User: The target is a PPC domain-containing protein: MDYKRMKDILVIRVDRGEELIRNIEEVCKKENVQSGIIFGLGAVSKCIMGVFHVEEQKYYKNEMEGVFEITNLTGNVSRKDGEVYLHLHITLGDEKGNAFGGHCNEAWISATSEIFIITSEEVLDREFNSKVGLNTLKFS

The starting antibody Fv, with heavy (HC) and light (LC) chains each numbered sequentially, is: VH: QVQLVQSGAEVKKPGASVKVSCKAFGYDFRLHDIHWVRQAPGQGLEWVGWINPDLRITRYAQKFQGRVTMTRDTSISTAYMELSRLRSDDTAVYYCARDSTLPKDPDKHYWGQGTMVTVSS VL: DIQMTQSPSSVSASVGDRVTIACQASQSVSNFLNWYQQRPGKAPQLLIYKASNLVSGVPSRFSGSGSGTDFTLTINSLQPEDFATYYCQQRLGGLFTFGGGTKLEIK

Predicted starting complex, target first:
Amino acid sequence: MDYKRMKDILVIRVDRGEELIRNIEEVCKKENVQSGIIFGLGAVSKCIMGVFHVEEQKYYKNEMEGVFEITNLTGNVSRKDGEVYLHLHITLGDEKGNAFGGHCNEAWISATSEIFIITSEEVLDREFNSKVGLNTLKFS
Amino acid sequence: QVQLVQSGAEVKKPGASVKVSCKAFGYDFRLHDIHWVRQAPGQGLEWVGWINPDLRITRYAQKFQGRVTMTRDTSISTAYMELSRLRSDDTAVYYCARDSTLPKDPDKHYWGQGTMVTVSS
Amino acid sequence: DIQMTQSPSSVSASVGDRVTIACQASQSVSNFLNWYQQRPGKAPQLLIYKASNLVSGVPSRFSGSGSGTDFTLTINSLQPEDFATYYCQQRLGGLFTFGGGTKLEIK
């Protein structure tokens, strides 16, 4: 992995055999990112993604293995209890044009991945919302 | 093979705290929730709470709110339950259990061996 | 918290008998209900999830039924290894509750 800061923008290249979410988190920690918008694309061979079931307040995960394009990676970085908190959703495309998506837990890069983060120095916090069972954005 | 190994038995005085550990083997620790369940001698099962180690979400039974804290260390695949301001009626075996979050394998629950916590004056 | 009332608290039966154990929730839990077996001195083990689905490797003599507030565990043709304590557990809304348990004893 390598990255460059361009003023308020971080540009990250995650390389073959590296895990996407941990590398994004590492850059956000090193650069002390308080808040930001994340988007990217790439290729993966393995992904763990999931869907939250509100009635159970339970997160269900799927393991995906194969040849996939990352057609969309969208999310944000914020803070929870003073720590970096990533919230990223991913959409994968296969060779037949099927799409598979969800909350991205992990993704293993098979070729390259290109990630842009538009950063802000403003703190964006999260708190647990028991009505939905998730850490939601806090505006105070 | 999936296995949960808990810390050893504890003897505590009223008002103290106890921290029980649960080390996971044989799976990706981040993929599944960890529940804590206790059983007082001769009594039924009582759910204490759960932790999602990935999303950093915890839920506790109302009875334990304010006295229990569940944490984890993903680098060593270990969950923790700390219970404070112990009373004699907290004497129980404390189990950790892995709850499945995989839609293709929803029935795979695994239990630790249990940790006896005795609270006596 | 949702209260779970389990009945009977104990049952005495013989090998080969059919046994039915009931569990009632204080409000609807849809099908989010599990059944557990606990043998003396052992940790509990999951038998049935989401009211009626048998765990892989559980004998077909076990069955679960119900939805909403009323649930039933049935054991057909009891075997010696089935003498244990059985618990229901509701799992709605991320807060879980066990029933009081049913001890199944040999007659």

Advisor: All structures and binding changes here are computed predictions, not measurements.

User: Is binding better after HC P103→V in CDR-H3, or not?

Advisor: Better, yes, as predicted. Proline rests against target Y60. Valine keeps that contact, reaches target N62 and forms a backbone hydrogen bond with target K61, plausibly because it has the amide hydrogen that proline lacks. Neighbouring HC T101 and L102 gain packing, although HC R30 and D54 lose salt bridges. This variant becomes the running best.

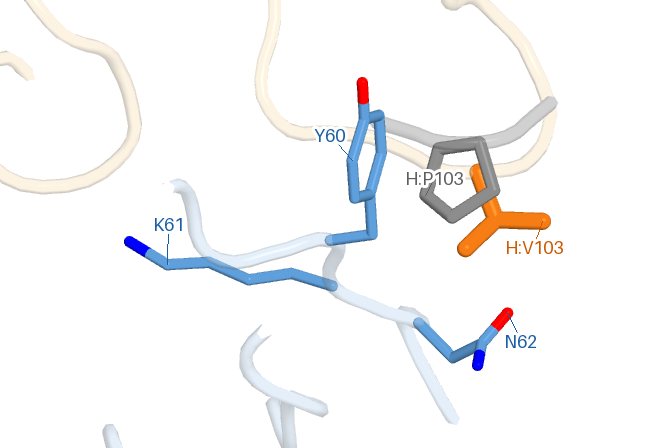
HC P103→V beside target Y60, K61 and N62, with the old side chain gray, the new one orange and target residues blue. Each close-up shows one of several predicted models, with close polar atoms joined by dashes; the discussion ignores those that don't recur across predictions.

User: Rate HC L31→Y in CDR-H1 as positive, negative, or null for affinity.

Advisor: Negative, the prediction says. Like leucine, tyrosine touches target I48 and bonds to K61 through its backbone, and it adds hydrogen bonds to target E106 and the N105 backbone. However, HC T101 and L102 lose their packing against target K61, so the ring may be displacing useful CDR-H3 contacts. Leucine stays.

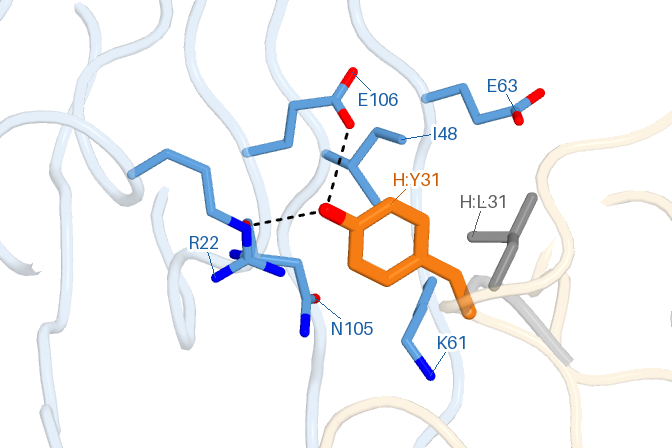
HC L31→Y with target I48, K61, N105 and E106.

User: Categorise HC I57→L in CDR-H2: affinity-enhancing, affinity-reducing, or affinity-neutral.

Advisor: Strongly affinity-reducing in the model. Isoleucine lies against target F128 and L134, whereas leucine reaches only F128. The two are similarly hydrophobic, so branching may matter, though the lost contact hardly explains so large a drop. Isoleucine stays.

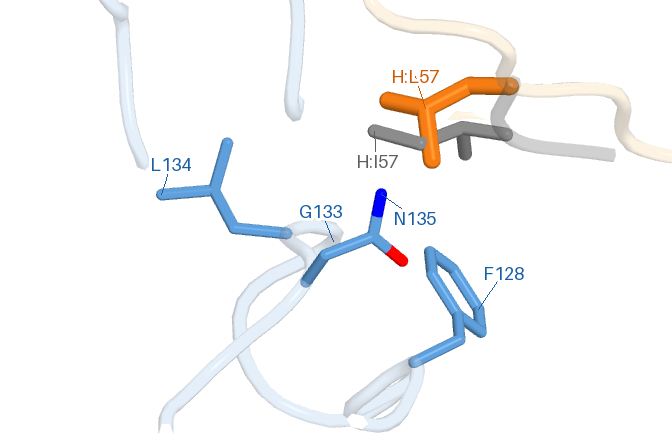
HC I57→L near target F128, G133, L134 and N135.

User: Is binding better after HC D33→N, HC S100→D and LC F32→P together?

Advisor: No, it's predicted to be far worse. Beforehand, HC D33 in CDR-H1 grazes target K58, HC S100 in CDR-H3 bonds to that lysine through its backbone, and LC F32 in CDR-L1 lies against target E55 and E56. The variant cannot be placed reliably on the target, so its contacts are unknown and no single replacement can be blamed. None is kept.

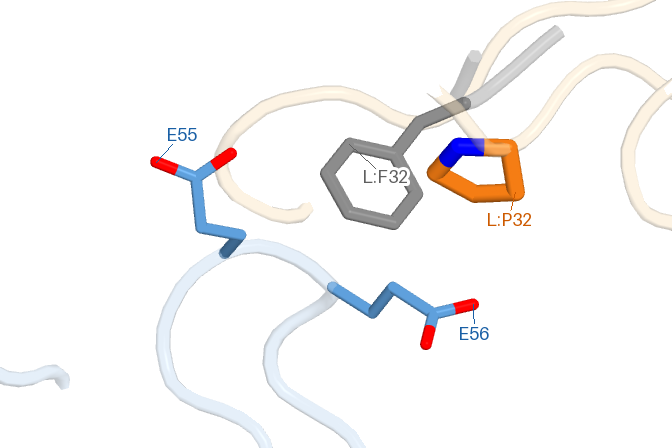
LC F32→P with target E55 and E56.

User: How does HC L55→G in CDR-H2 rate: positive, negative, or null?

Advisor: Null for predicted affinity, most likely. Leucine touches target Y59 and its backbone bonds to target N135, while glycine makes no lasting contact. Elsewhere, some contacts disappear, but HC R56 trades target E83 for E25 and HC R30 pairs with target E106, which may compensate. The running best is unchanged.

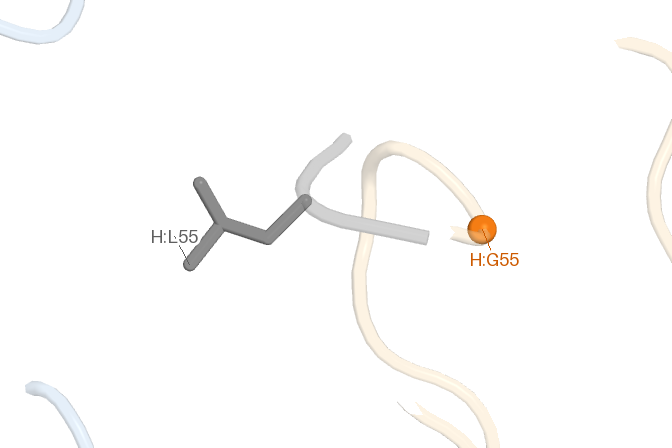
HC L55→G, with the old binder laid onto the new pose.

User: Which category fits HC R30→S and L31→E in CDR-H1, combined with HC L102→I in CDR-H3?

Advisor: Affinity-reducing, by prediction. Serine removes a positive charge near target R22 and gains a backbone bond to target K61, but glutamate puts a negative charge beside target E106. Isoleucine only brushes target K61, where leucine packs against both K61 and E63. Repulsion and looser packing could each contribute, and the set is dropped.

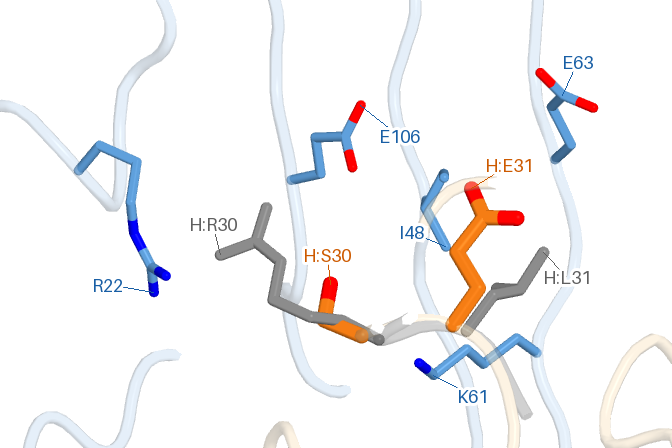
HC L31→E and R30→S among target R22, I48, K61, E63 and E106.

User: Does binding improve with HC T101→E, LC F32→K and LC G93→V, or not?

Advisor: It doesn't; computed binding is worse. In CDR-H3, glutamate keeps threonine's backbone bond to target K61 and adds salt bridges to target K58 and K61. The new lysine pairs with target E55, and valine in CDR-L3 preserves glycine's backbone bond to that residue. Yet HC S100 loses its bond to target K58, and HC L102 comes off target K61. Perhaps the new pairs cannot repay such losses and the cost of stripping water from charges. None carries forward.

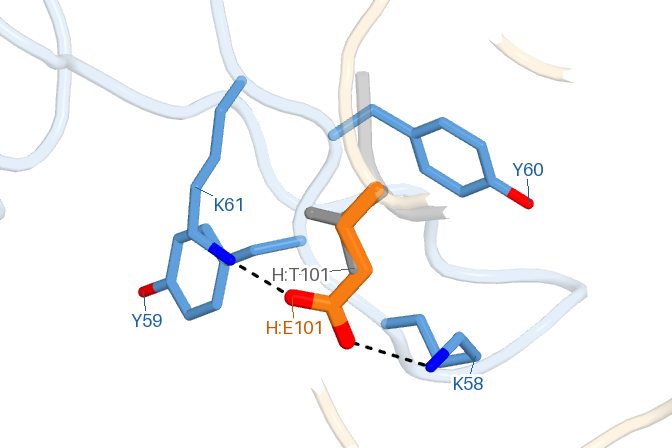
HC T101→E alongside target K58, Y59, Y60 and K61.

User: Rate HC V103→Y as positive, negative, or null.

Advisor: Negative for modelled affinity. Tyrosine retains valine's contacts with target Y60, K61 and N62 and adds a hydrogen bond to target H53, but HC T101 stops packing against target K61. A compact side chain may let this loop settle better. Valine stays.

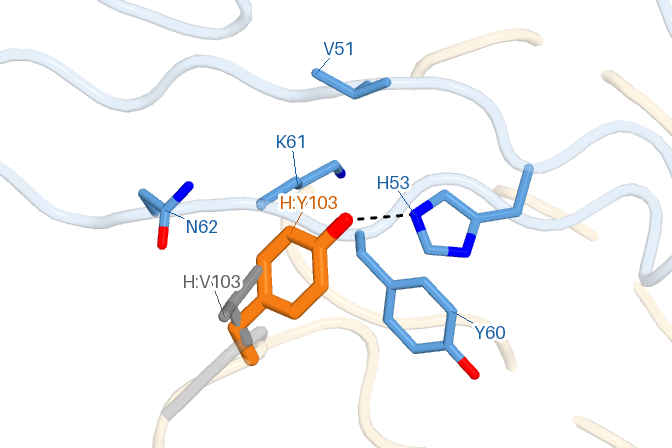
HC V103→Y with target H53, Y60, K61 and N62.

User: Categorise HC D28→R in CDR-H1: enhancing, reducing, or neutral.

Advisor: Affinity-enhancing, according to the prediction. Aspartate holds a negative charge close to target E106, whereas arginine lies against that glutamate and forms a salt bridge. Turning repulsion into attraction is the likely reason, since other contacts are undisturbed. The replacement joins HC V103 in the running best.

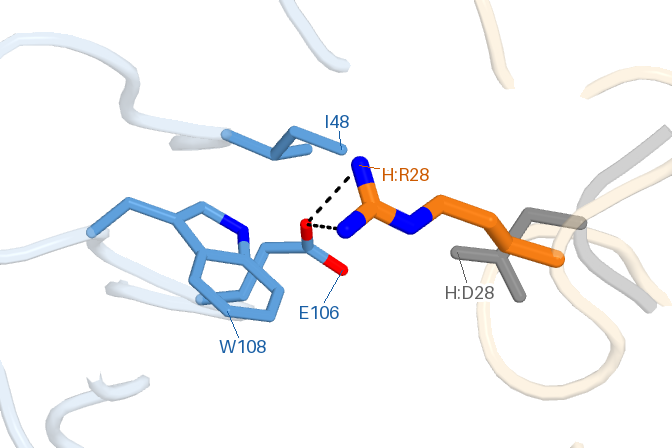
HC D28→R near target I48, E106 and W108.

User: Is binding better after LC L92→K in CDR-L3, or not?

Advisor: Not better; predicted binding is about unchanged. Leucine only skims target E55 in the running best, and lysine does likewise, forming no salt bridge despite its complementary charge. Leucine stays.

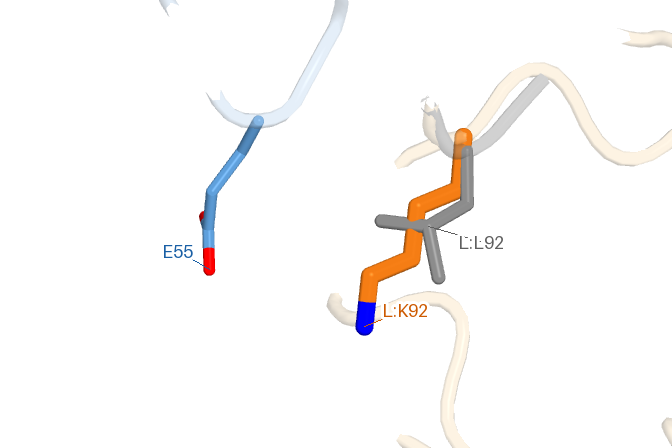
LC L92→K beside target E55.

User: And LC L92→R: positive, negative, or null?

Advisor: Null is the expectation. Arginine, like leucine, makes only glancing contact with target E55, so an opposite charge nearby seems insufficient. It isn't adopted.

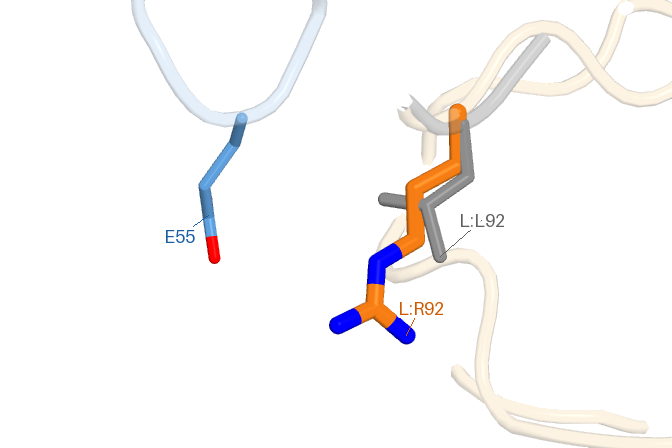
LC L92→R beside target E55.

User: How would you categorise HC R56→K in CDR-H2?

Advisor: Affinity-reducing, as modelled. Arginine forms a salt bridge with target E83, bonds to the V84 backbone and leans on Y85. Lysine holds none of these, and neighbouring HC L55 and I57 lose contacts too. Because the charge is the same, arginine's flat, hydrogen-bonding guanidinium group probably makes the difference. Arginine stays.

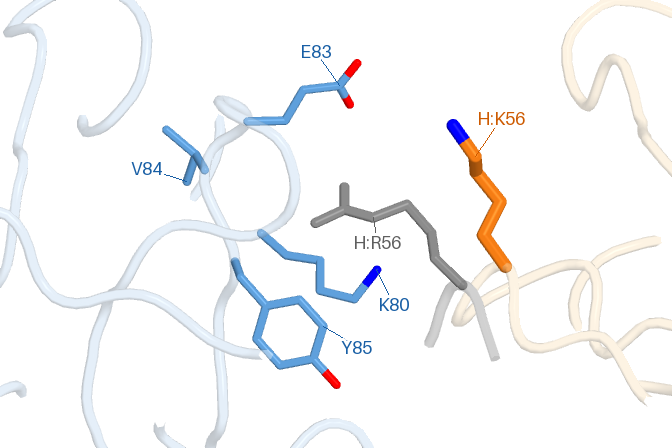
HC R56→K with target K80, E83, V84 and Y85.

User: Is binding better after HC L55→E, L102→F and P106→L together?

Advisor: Yes, it's predicted to be better. In CDR-H2, glutamate trades leucine's packing against target Y59 for Y85, hydrogen-bonds to target Y85 and N135, and gains a backbone bond to target K80. In CDR-H3, phenylalanine covers target I48 and K61 instead of K61 and E63, and HC L106 reaches target Y60, where proline has no stable contact. LC K50 also settles against target Y60, while HC L31 leaves target I48 and HC I57 leaves target L134. The credit cannot be divided, and all three enter the running best.

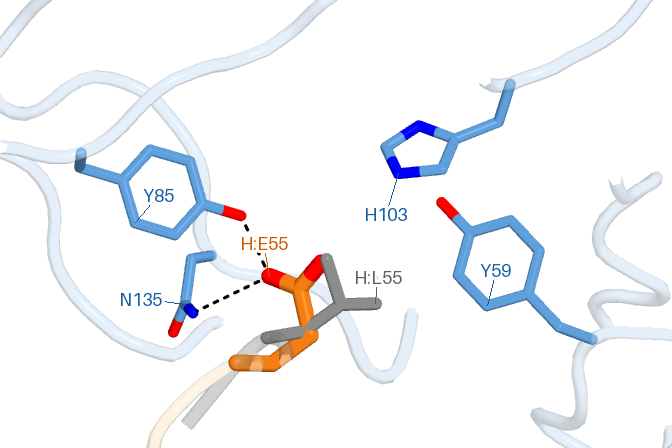
HC L55→E among target Y59, Y85, H103 and N135.

User: Rate HC N52→K in CDR-H2 for affinity.

Advisor: Most likely null, on the computed result. Asparagine has no persistent target contact, while lysine bonds to the backbone of target Q57, and HC I57 regains target L134. However, HC E55 loses its hold on target K80 and Y85, which may cancel the gain. Asparagine stays.

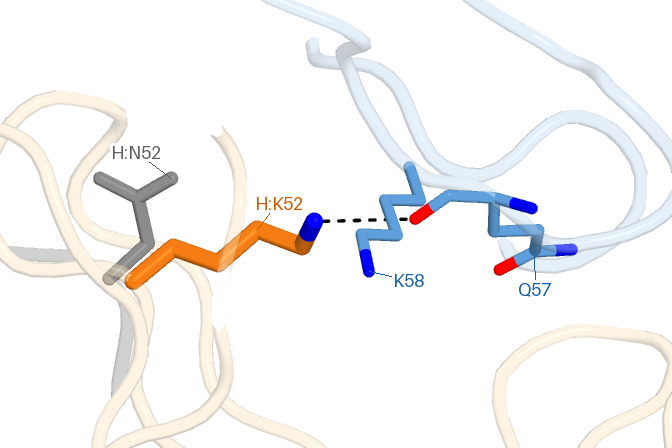
HC N52→K near target Q57 and K58.

User: Categorise LC L92→R on the current running best.

Advisor: Affinity-neutral in the prediction. Leucine now packs against target E55, and arginine keeps that packing and adds a salt bridge. The contacts don't explain why this brings no clear benefit. Leucine stays.

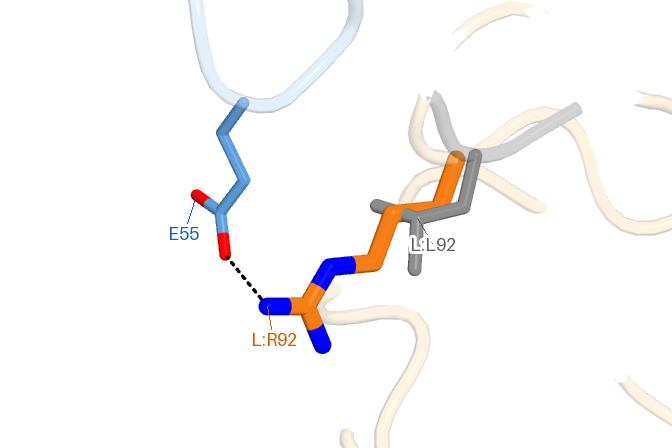
LC L92→R next to target E55.

User: Which design is best overall?

Advisor: The one carrying HC D28→R, L55→E, L102→F, P103→V and P106→L. It is predicted to bind far better than the start, with a confidently modelled interface: VH: QVQLVQSGAEVKKPGASVKVSCKAFGYRFRLHDIHWVRQAPGQGLEWVGWINPDERITRYAQKFQGRVTMTRDTSISTAYMELSRLRSDDTAVYYCARDSTFVKDLDKHYWGQGTMVTVSS VL: DIQMTQSPSSVSASVGDRVTIACQASQSVSNFLNWYQQRPGKAPQLLIYKASNLVSGVPSRFSGSGSGTDFTLTINSLQPEDFATYYCQQRLGGLFTFGGGTKLEIK

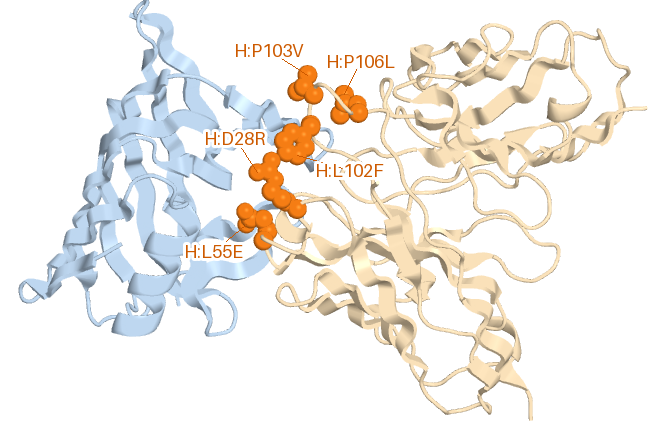
The whole final complex, with the target pale blue, the binder pale orange and side chains that differ from the start as orange spheres.

User: What does this target want from a binder?

Advisor: The predictions favor a CDR-H3 that runs along target K58 to N62, with backbone bonds from HC S100, T101 and a compact, non-proline residue at HC 103. They also favor a positive side chain at HC 28 facing target E106, isoleucine at HC 57 against target F128, and arginine at HC 56. Hydrogen-bonding HC E55 with hydrophobic HC F102 and L106 is supported only as a set. LC F32 and the backbones of LC G93 and G94 hold target E55 and E56.

They argue against tyrosine at HC 31 or 103, and against the seemingly conservative HC I57→L and R56→K. Positive charge at LC 92 or HC 52 brings no clear predicted gain, and the combinations placing acids at HC 31, 100 or 101 all fare worse, so extra polar contacts should be weighed against the packing and backbone bonds they may displace.